# Designing a minibinder for a Campylobacterota acyl carrier protein

The target is acyl carrier protein from Campylobacterota.

Target sequence: MTEEQIMEKLTEILVDEFEVEPEEVTPDANFFTDLDLDSLDAIDLIVGMDKALKISLKAEDAQKIRTAGEFVQLIMSRI

Starting binder sequence: DVEDEEASEAIRERLRRFIEKIREKLAYFKELKERRGDSEAVSTRIERYESWISELESVLGGDAGDDFAFLVVLAIAFA

Predicted starting complex, target first:
Amino acid sequence: MTEEQIMEKLTEILVDEFEVEPEEVTPDANFFTDLDLDSLDAIDLIVGMDKALKISLKAEDAQKIRTAGEFVQLIMSRI
Amino acid sequence: DVEDEEASEAIRERLRRFIEKIREKLAYFKELKERRGDSEAVSTRIERYESWISELESVLGGDAGDDFAFLVVLAIAFA
Repeated sequence: MTEEQIMEKLTEILVDEFEVEPEEVTPDANFFTDLDLDSLDAIDLIVGMDKALKISLKAEDAQKIRTAGEFVQLIMSRI
Repeated sequence: DVEDEEASEAIRERLRRFIEKIREKLAYFKELKERRGDSEAVSTRIERYESWISELESVLGGDAGDDFAFLVVLAIAFA
């Protein structure tokens, strides 16, 4: 999968399940401060992407993610 | 090995609190389903949370394998 495809999938989940506007999902968008996710929402997103893309994320790396771009880059490194 | 048991109990307590947070979100989405009708996104969240509760309760019971270690570590990190 390409970086653009991963970002598109992430955006789809955020819009559909978390009531985020598509325009808000930018590489610099912070999940907690810009997109108003709480801790459970972040975990839900991380686990959902891990399962959907069949990747092996490390929890230590995942808990450091703050922005959509960072998450996409982490996913790219694990594919 | 009293210190090891205390650490294990602290982890179990964090998992119980995480399960409670999941149950709260589950109740919210079940209520949302009643008010707005079923949708694929809402049903997916409900099924996911029910599965997570069952899996985490198995971890507390000592029956779970490695399949849910990632979720457990994330729960501890974000709790």

All structures and binding changes here are computed predictions, not measurements.

## K25E

With K25E, predicted binding weakens. Lys25, on the binder's first helix, forms salt bridges with target Asp38 and Asp41 and rests against Leu40. The variant has no reliable modelled pose, but a carboxylate beside those aspartates would probably turn attraction into repulsion. Lys25 stays.

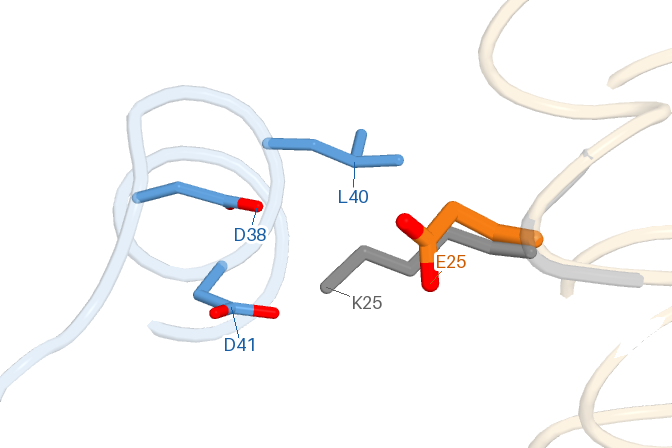
K25E overlaid on the earlier pose near target Asp38, Leu40 and Asp41, with the old side chain in gray, the new one in orange and target residues in blue. In every panel, a dashed line is a polar contact in that particular model; a bond that most other predictions lack is treated as absent in the text.

## W52R, F70M and F78W

The way I see it, combining W52R, F70M and F78W is a predicted loss for binding. Trp52, on helix 2, lies against target Asp44 and Val47. On helix 3, Phe70 touches target Ile46, Asp50, Leu57 and Ala59, while Phe78 meets Ser39, Ile43, Ile46 and Gln63. The variant cannot be placed confidently. Added charge, flexibility or bulk could each disturb this largely hydrophobic fit, and all are discarded.

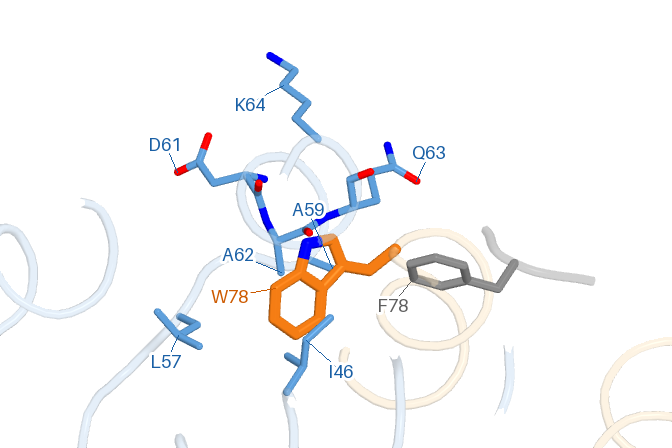
F78W overlaid on the earlier pose, with target residues including Ile46, Ala59 and Gln63.

## F18W, S39H and V73E

Scoring F18W, S39H and V73E together suggests better binding to the target. On helix 1, Trp18 keeps the phenylalanine's contacts with target Leu40 and Ile43 and also reaches target Ser39, which binder Phe78 no longer touches. The binder's own position 39, in a loop, makes no lasting contact before or after. Glu73 only grazes target Ala59, where valine sat snugly, but binder Ala77 now meets that residue.

The larger ring at position 18 is a plausible contributor, though its effect is not isolated. All three mutations enter the running best.

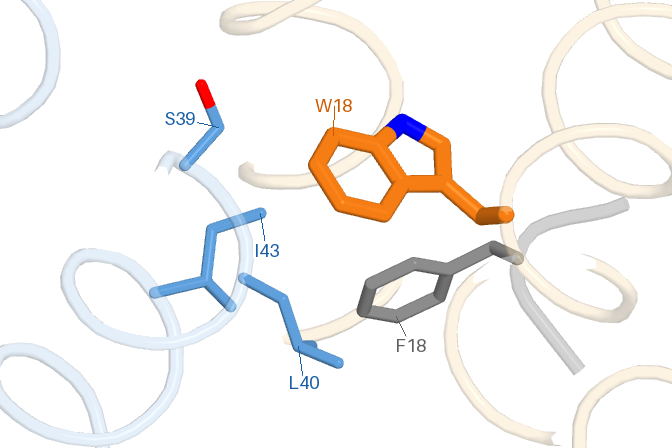
F18W beside target Ser39, Leu40 and Ile43.

## A41S, F70I and E73L

A41S, F70I and E73L may render the binder, relative to the running best, far less potent at binding the target. Binder Ala41 and Glu73 only brush target Asp16 and Ala59, respectively, whereas Phe70 spreads across Ile46, Val47, Asp50, Leu57 and Ala59. No dependable pose emerges. I suspect that a short, branched isoleucine cannot cover the ring's patch, but the other mutations may matter too. None is kept.

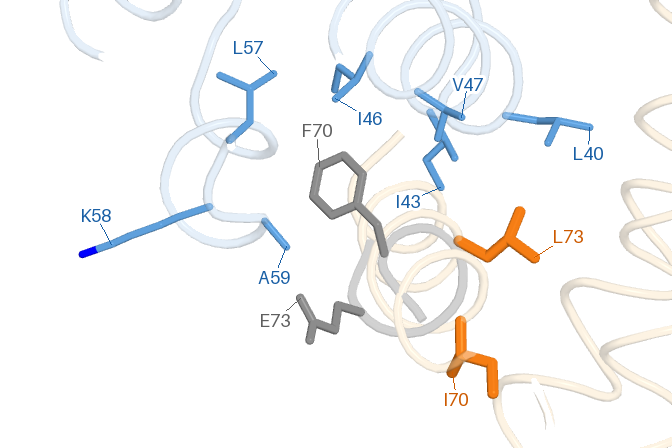
F70I and E73L overlaid on the earlier pose, with target residues including Ile46, Val47, Leu57 and Ala59.

## I53V

The I53V variant is set against the running best, and its predicted binding is essentially indistinguishable. Neither side chain at this helix 2 position holds a steady contact with the target, so trimming a methyl group probably leaves the interface alone. Ile53 remains.

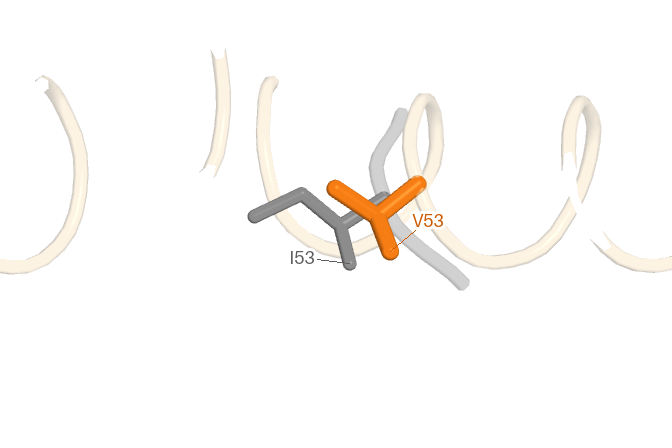
I53V, with no target residue near enough to draw.

## I22Y, W52H and L74F

With I22Y, W52H and L74F, predicted binding weakens sharply. Binder Ile22 leans on target Leu40, Trp52 covers Leu40, Ile43, Asp44 and Val47, and Leu74 nestles among Ile43, Ile46 and Ala59. The variant's placement is uncertain. Rings at 22 and 74 might crowd the interface, while histidine offers less hydrophobic surface than tryptophan. These possibilities cannot be separated, and the set is dropped.

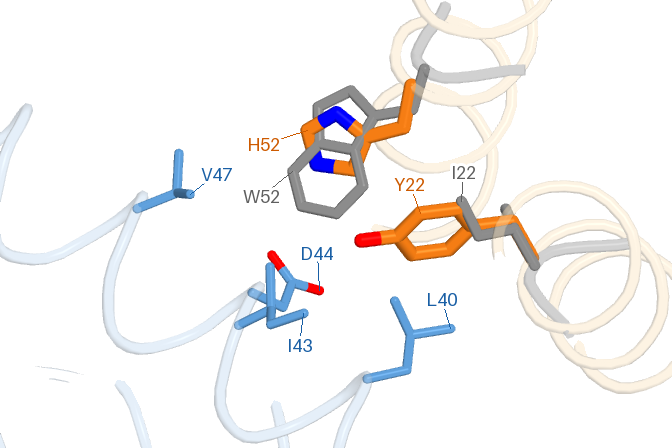
W52H and I22Y overlaid on the earlier pose near target Leu40, Ile43, Asp44 and Val47.

## F70L and F78S

As I read it, F70L with F78S is a large predicted loss for binding. Binder Phe70 and Phe78 flank target Ile46, with Phe78 also touching Ala42, Ile43 and Gln63. The model finds no convincing arrangement for the variant. Leucine is smaller than phenylalanine and serine is tiny and polar, so the pair likely strips helix 3 of much of its hydrophobic grip. Both phenylalanines stay.

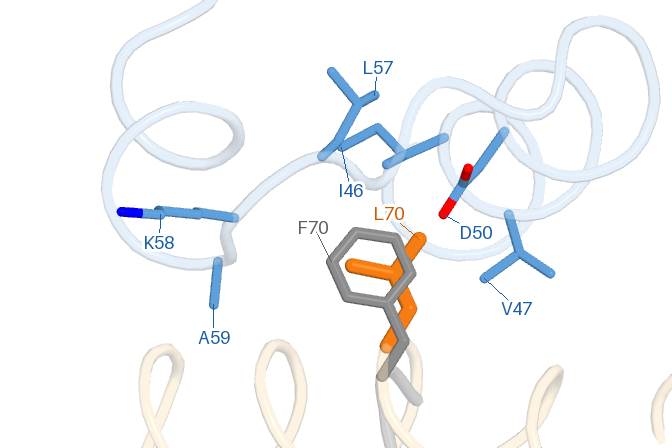
F70L among target Ile46, Val47, Asp50, Leu57, Lys58 and Ala59.

## K25R

Scoring K25R suggests roughly unchanged binding to the target. Arginine preserves the lysine's salt bridges to target Asp38 and Asp41 and its contact with Leu40. Nearby, target Asp44 trades close packing with binder Tyr49 for packing with Arg48. Taken with K25E, this implies that positive charge matters more than which residue supplies it. The running best keeps lysine.

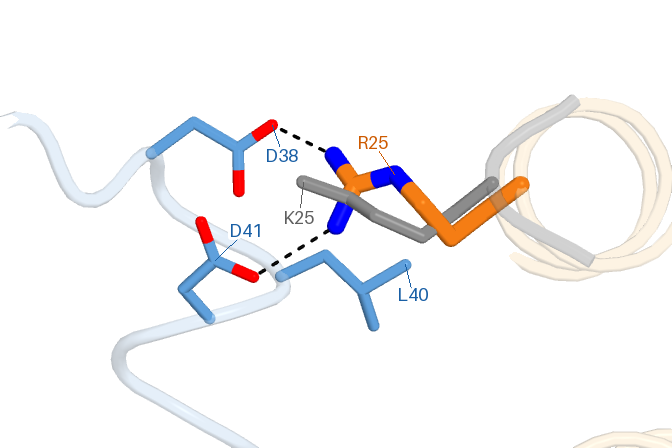
K25R beside target Asp38, Leu40 and Asp41.

## I22A and K25I

I22A and K25I may leave the binder far less potent at binding the target than the running best. Both original side chains touch target Leu40, and Lys25 also pairs with Asp38 and Asp41. There is no trustworthy pose to inspect, but alanine has little reach and isoleucine cannot form salt bridges, so either could loosen helix 1. Neither is retained.

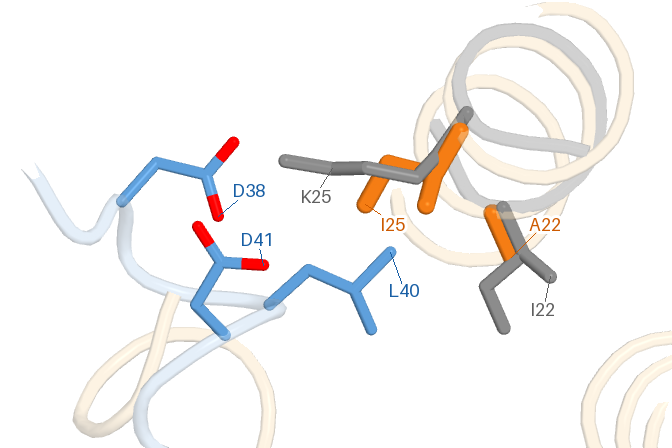
K25I and I22A overlaid on the earlier pose near target Asp38, Leu40 and Asp41.

## K21R and R48L

Set against the running best, the variant carrying K21R and R48L is far inferior in predicted binding. Binder Lys21 only skims target Leu40, while Arg48, on helix 2, makes salt bridges with target Glu17 and Asp44. The new complex is not modelled with confidence. K21R conserves charge, so losing Arg48 is the likelier cause, although it is not tested alone. Both mutations are set aside.

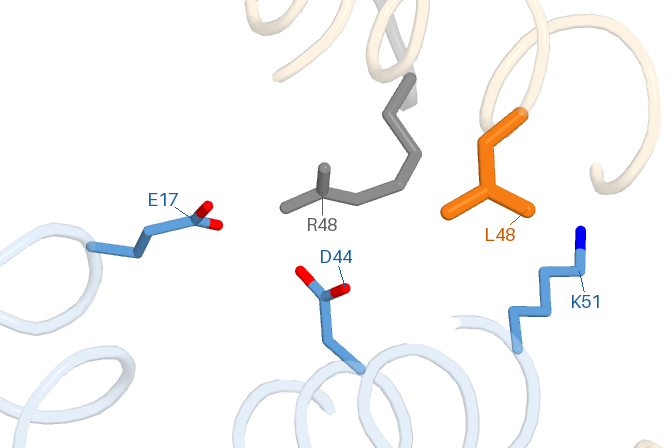
R48L near target Glu17, Asp44 and Lys51.

## A75L

With A75L, predicted binding improves. Ala75, on helix 3, hardly reaches target Ile43, whereas leucine settles against it, and binder Trp52 gives up its own contact there. The longer nonpolar side chain presumably covers this hydrophobic residue more effectively. Leu75 joins the running best.

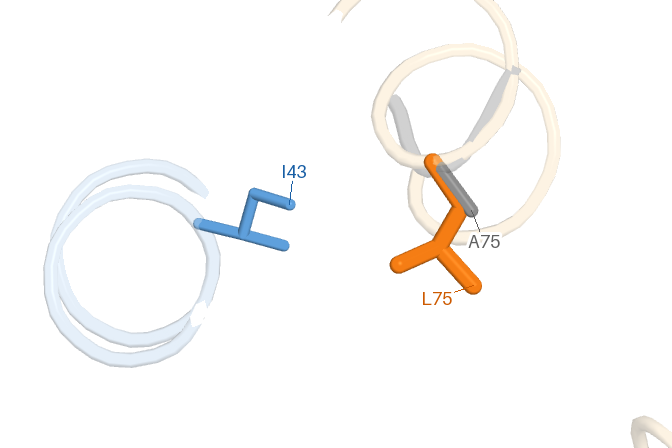
A75L beside target Ile43.

## R45E

To my eye, R45E is a large predicted loss for binding. Arg45, on helix 2, donates a hydrogen bond to the backbone of target Glu17, lies against Phe18 and forms a salt bridge with Asp44. Glutamate loses these interactions and puts negative charge close to Glu17 and Asp44, which probably repel it. Binder Arg48 gains packing with Asp44, apparently too little to compensate. Arg45 stays.

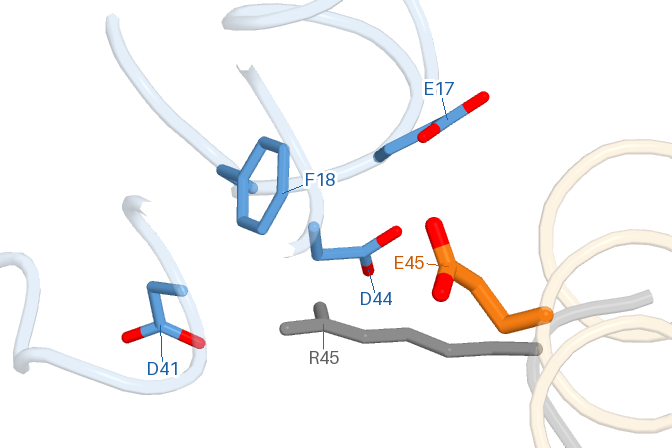
R45E among target Glu17, Phe18, Asp41 and Asp44.

## Y49E

Scoring Y49E suggests much poorer binding to the target. Tyr49, on helix 2, both hydrogen-bonds to target Asp44 and rests against it. The variant's pose is unresolved, but glutamate would remove the ring and the hydroxyl donor while bringing like charge toward the aspartate. Tyrosine is kept.

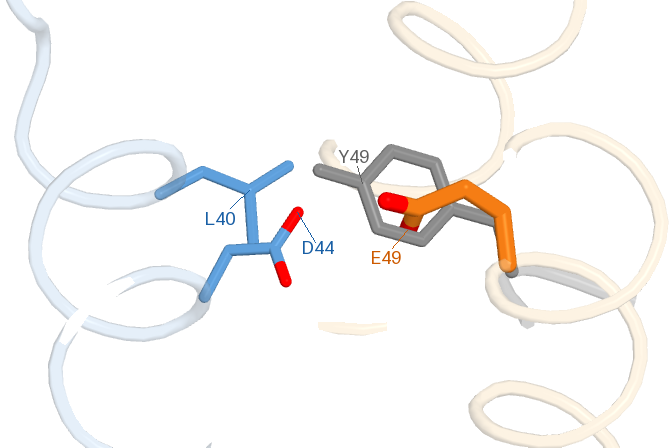
Y49E overlaid on the earlier pose near target Leu40 and Asp44.

## G61R and D67R

G61R and D67R may make the binder more potent at binding the target than the running best. Binder position 61 is on helix 2 and position 67 in a loop, and neither touches the target consistently before or after, so contacts do not explain the gain. Added positive charge might complement this acidic target at long range, but that is conjecture. Both arginines are carried forward.

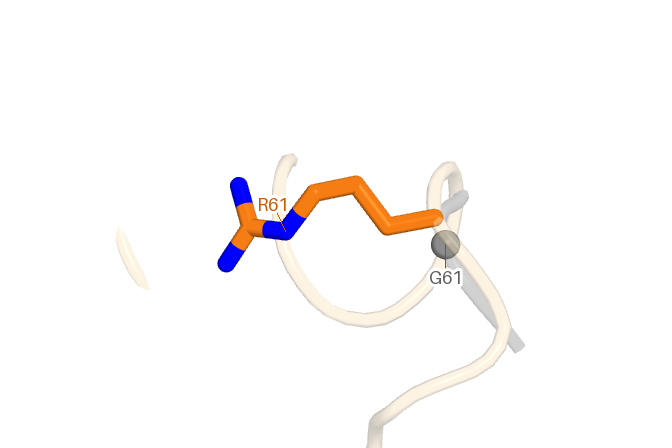
G61R, with no target residue close enough to show.

## F68G

Compared with the running best, the F68G variant is far inferior in predicted binding. Neither residue at this loop position has a stable target contact. Yet binder Trp18 loses its hold on target Ser39, Leu40 and Ile43, while Trp52 regains Ile43. Perhaps Phe68 supports the binder's own structure, and flexible glycine lets the binding surface shift. Phe68 remains.

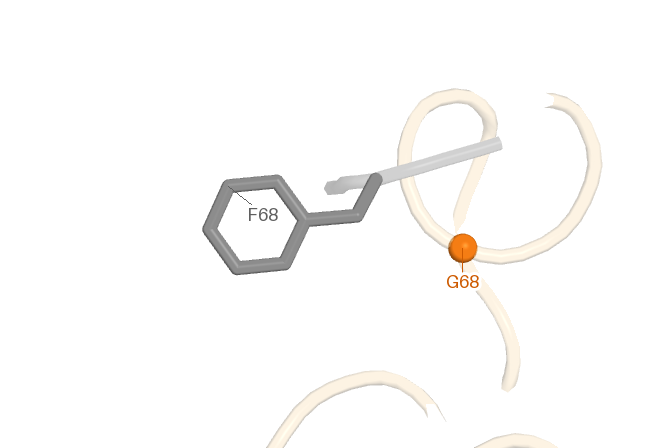
F68G, with no target residue within drawing range.

## R45E in the presence of Arg61 and Arg67

With R45E in this background, predicted binding again falls steeply. Here Arg45 pairs with target Asp41, still hydrogen-bonding to the Glu17 backbone and touching Phe18. Glu45 once more sits near the like charges of Glu17 and Asp44, and binder Phe70 exchanges contact with target Val47 for Lys58. The extra arginines apparently cannot offset this local mismatch, and the mutation is dropped.

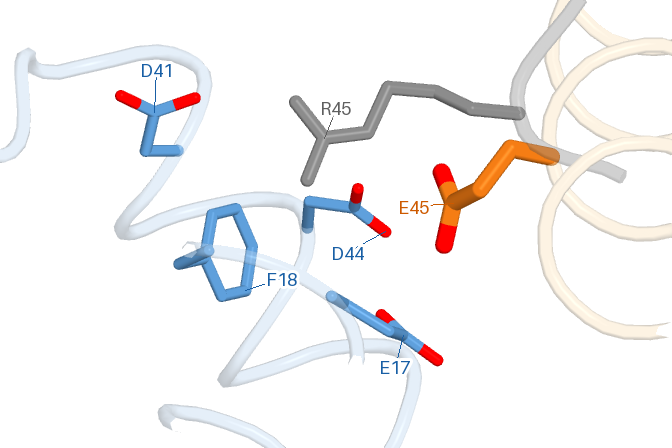
R45E with target Glu17, Phe18, Asp41 and Asp44.

## The overall best design

The best design carries F18W, S39H, G61R, D67R, V73E and A75L. Its interface is modelled confidently, and its predicted binding is far better than the starting design's.

Final binder sequence: DVEDEEASEAIRERLRRWIEKIREKLAYFKELKERRGDHEAVSTRIERYESWISELESVLRGDAGDRFAFLVELLIAFA

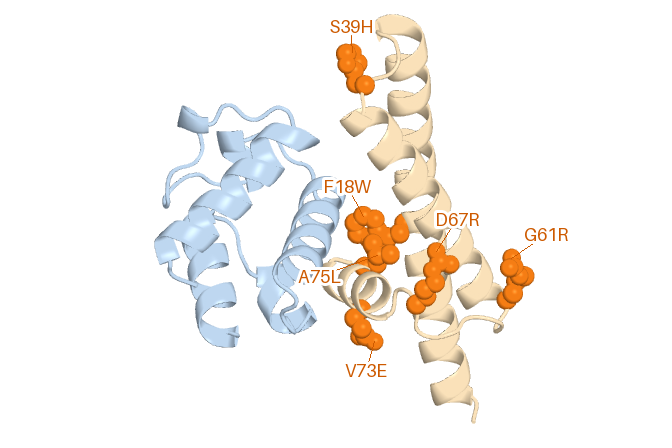
The final complex, with the target in pale blue, the binder in pale orange and side chains that differ from the start as orange spheres.

## What this target wants from a binder

The predictions favor hydrophobic side chains over the target's Leu40, Ile43, Ile46, Val47, Leu57 and Ala59. The binder supplies aromatic Trp18, Trp52, Phe70 and Phe78 alongside aliphatic Ile22, Leu74 and Leu75. Only Leu75 has its benefit isolated; the case for the others rests on contacts and combined mutations.

At the neighboring acidic residues, the predictions favor positive charges and hydrogen-bond donors. That means lysine or arginine at binder position 25 for target Asp38 and Asp41, Arg45 and Arg48 for the cluster of Glu17, Asp41 and Asp44, and Tyr49 for Asp44.

They disfavor glutamate at binder positions 25, 45 and 49, combinations that replace the interface's aromatic residues at 52, 70 or 78, and glycine in place of Phe68, which appears to matter without directly engaging the target.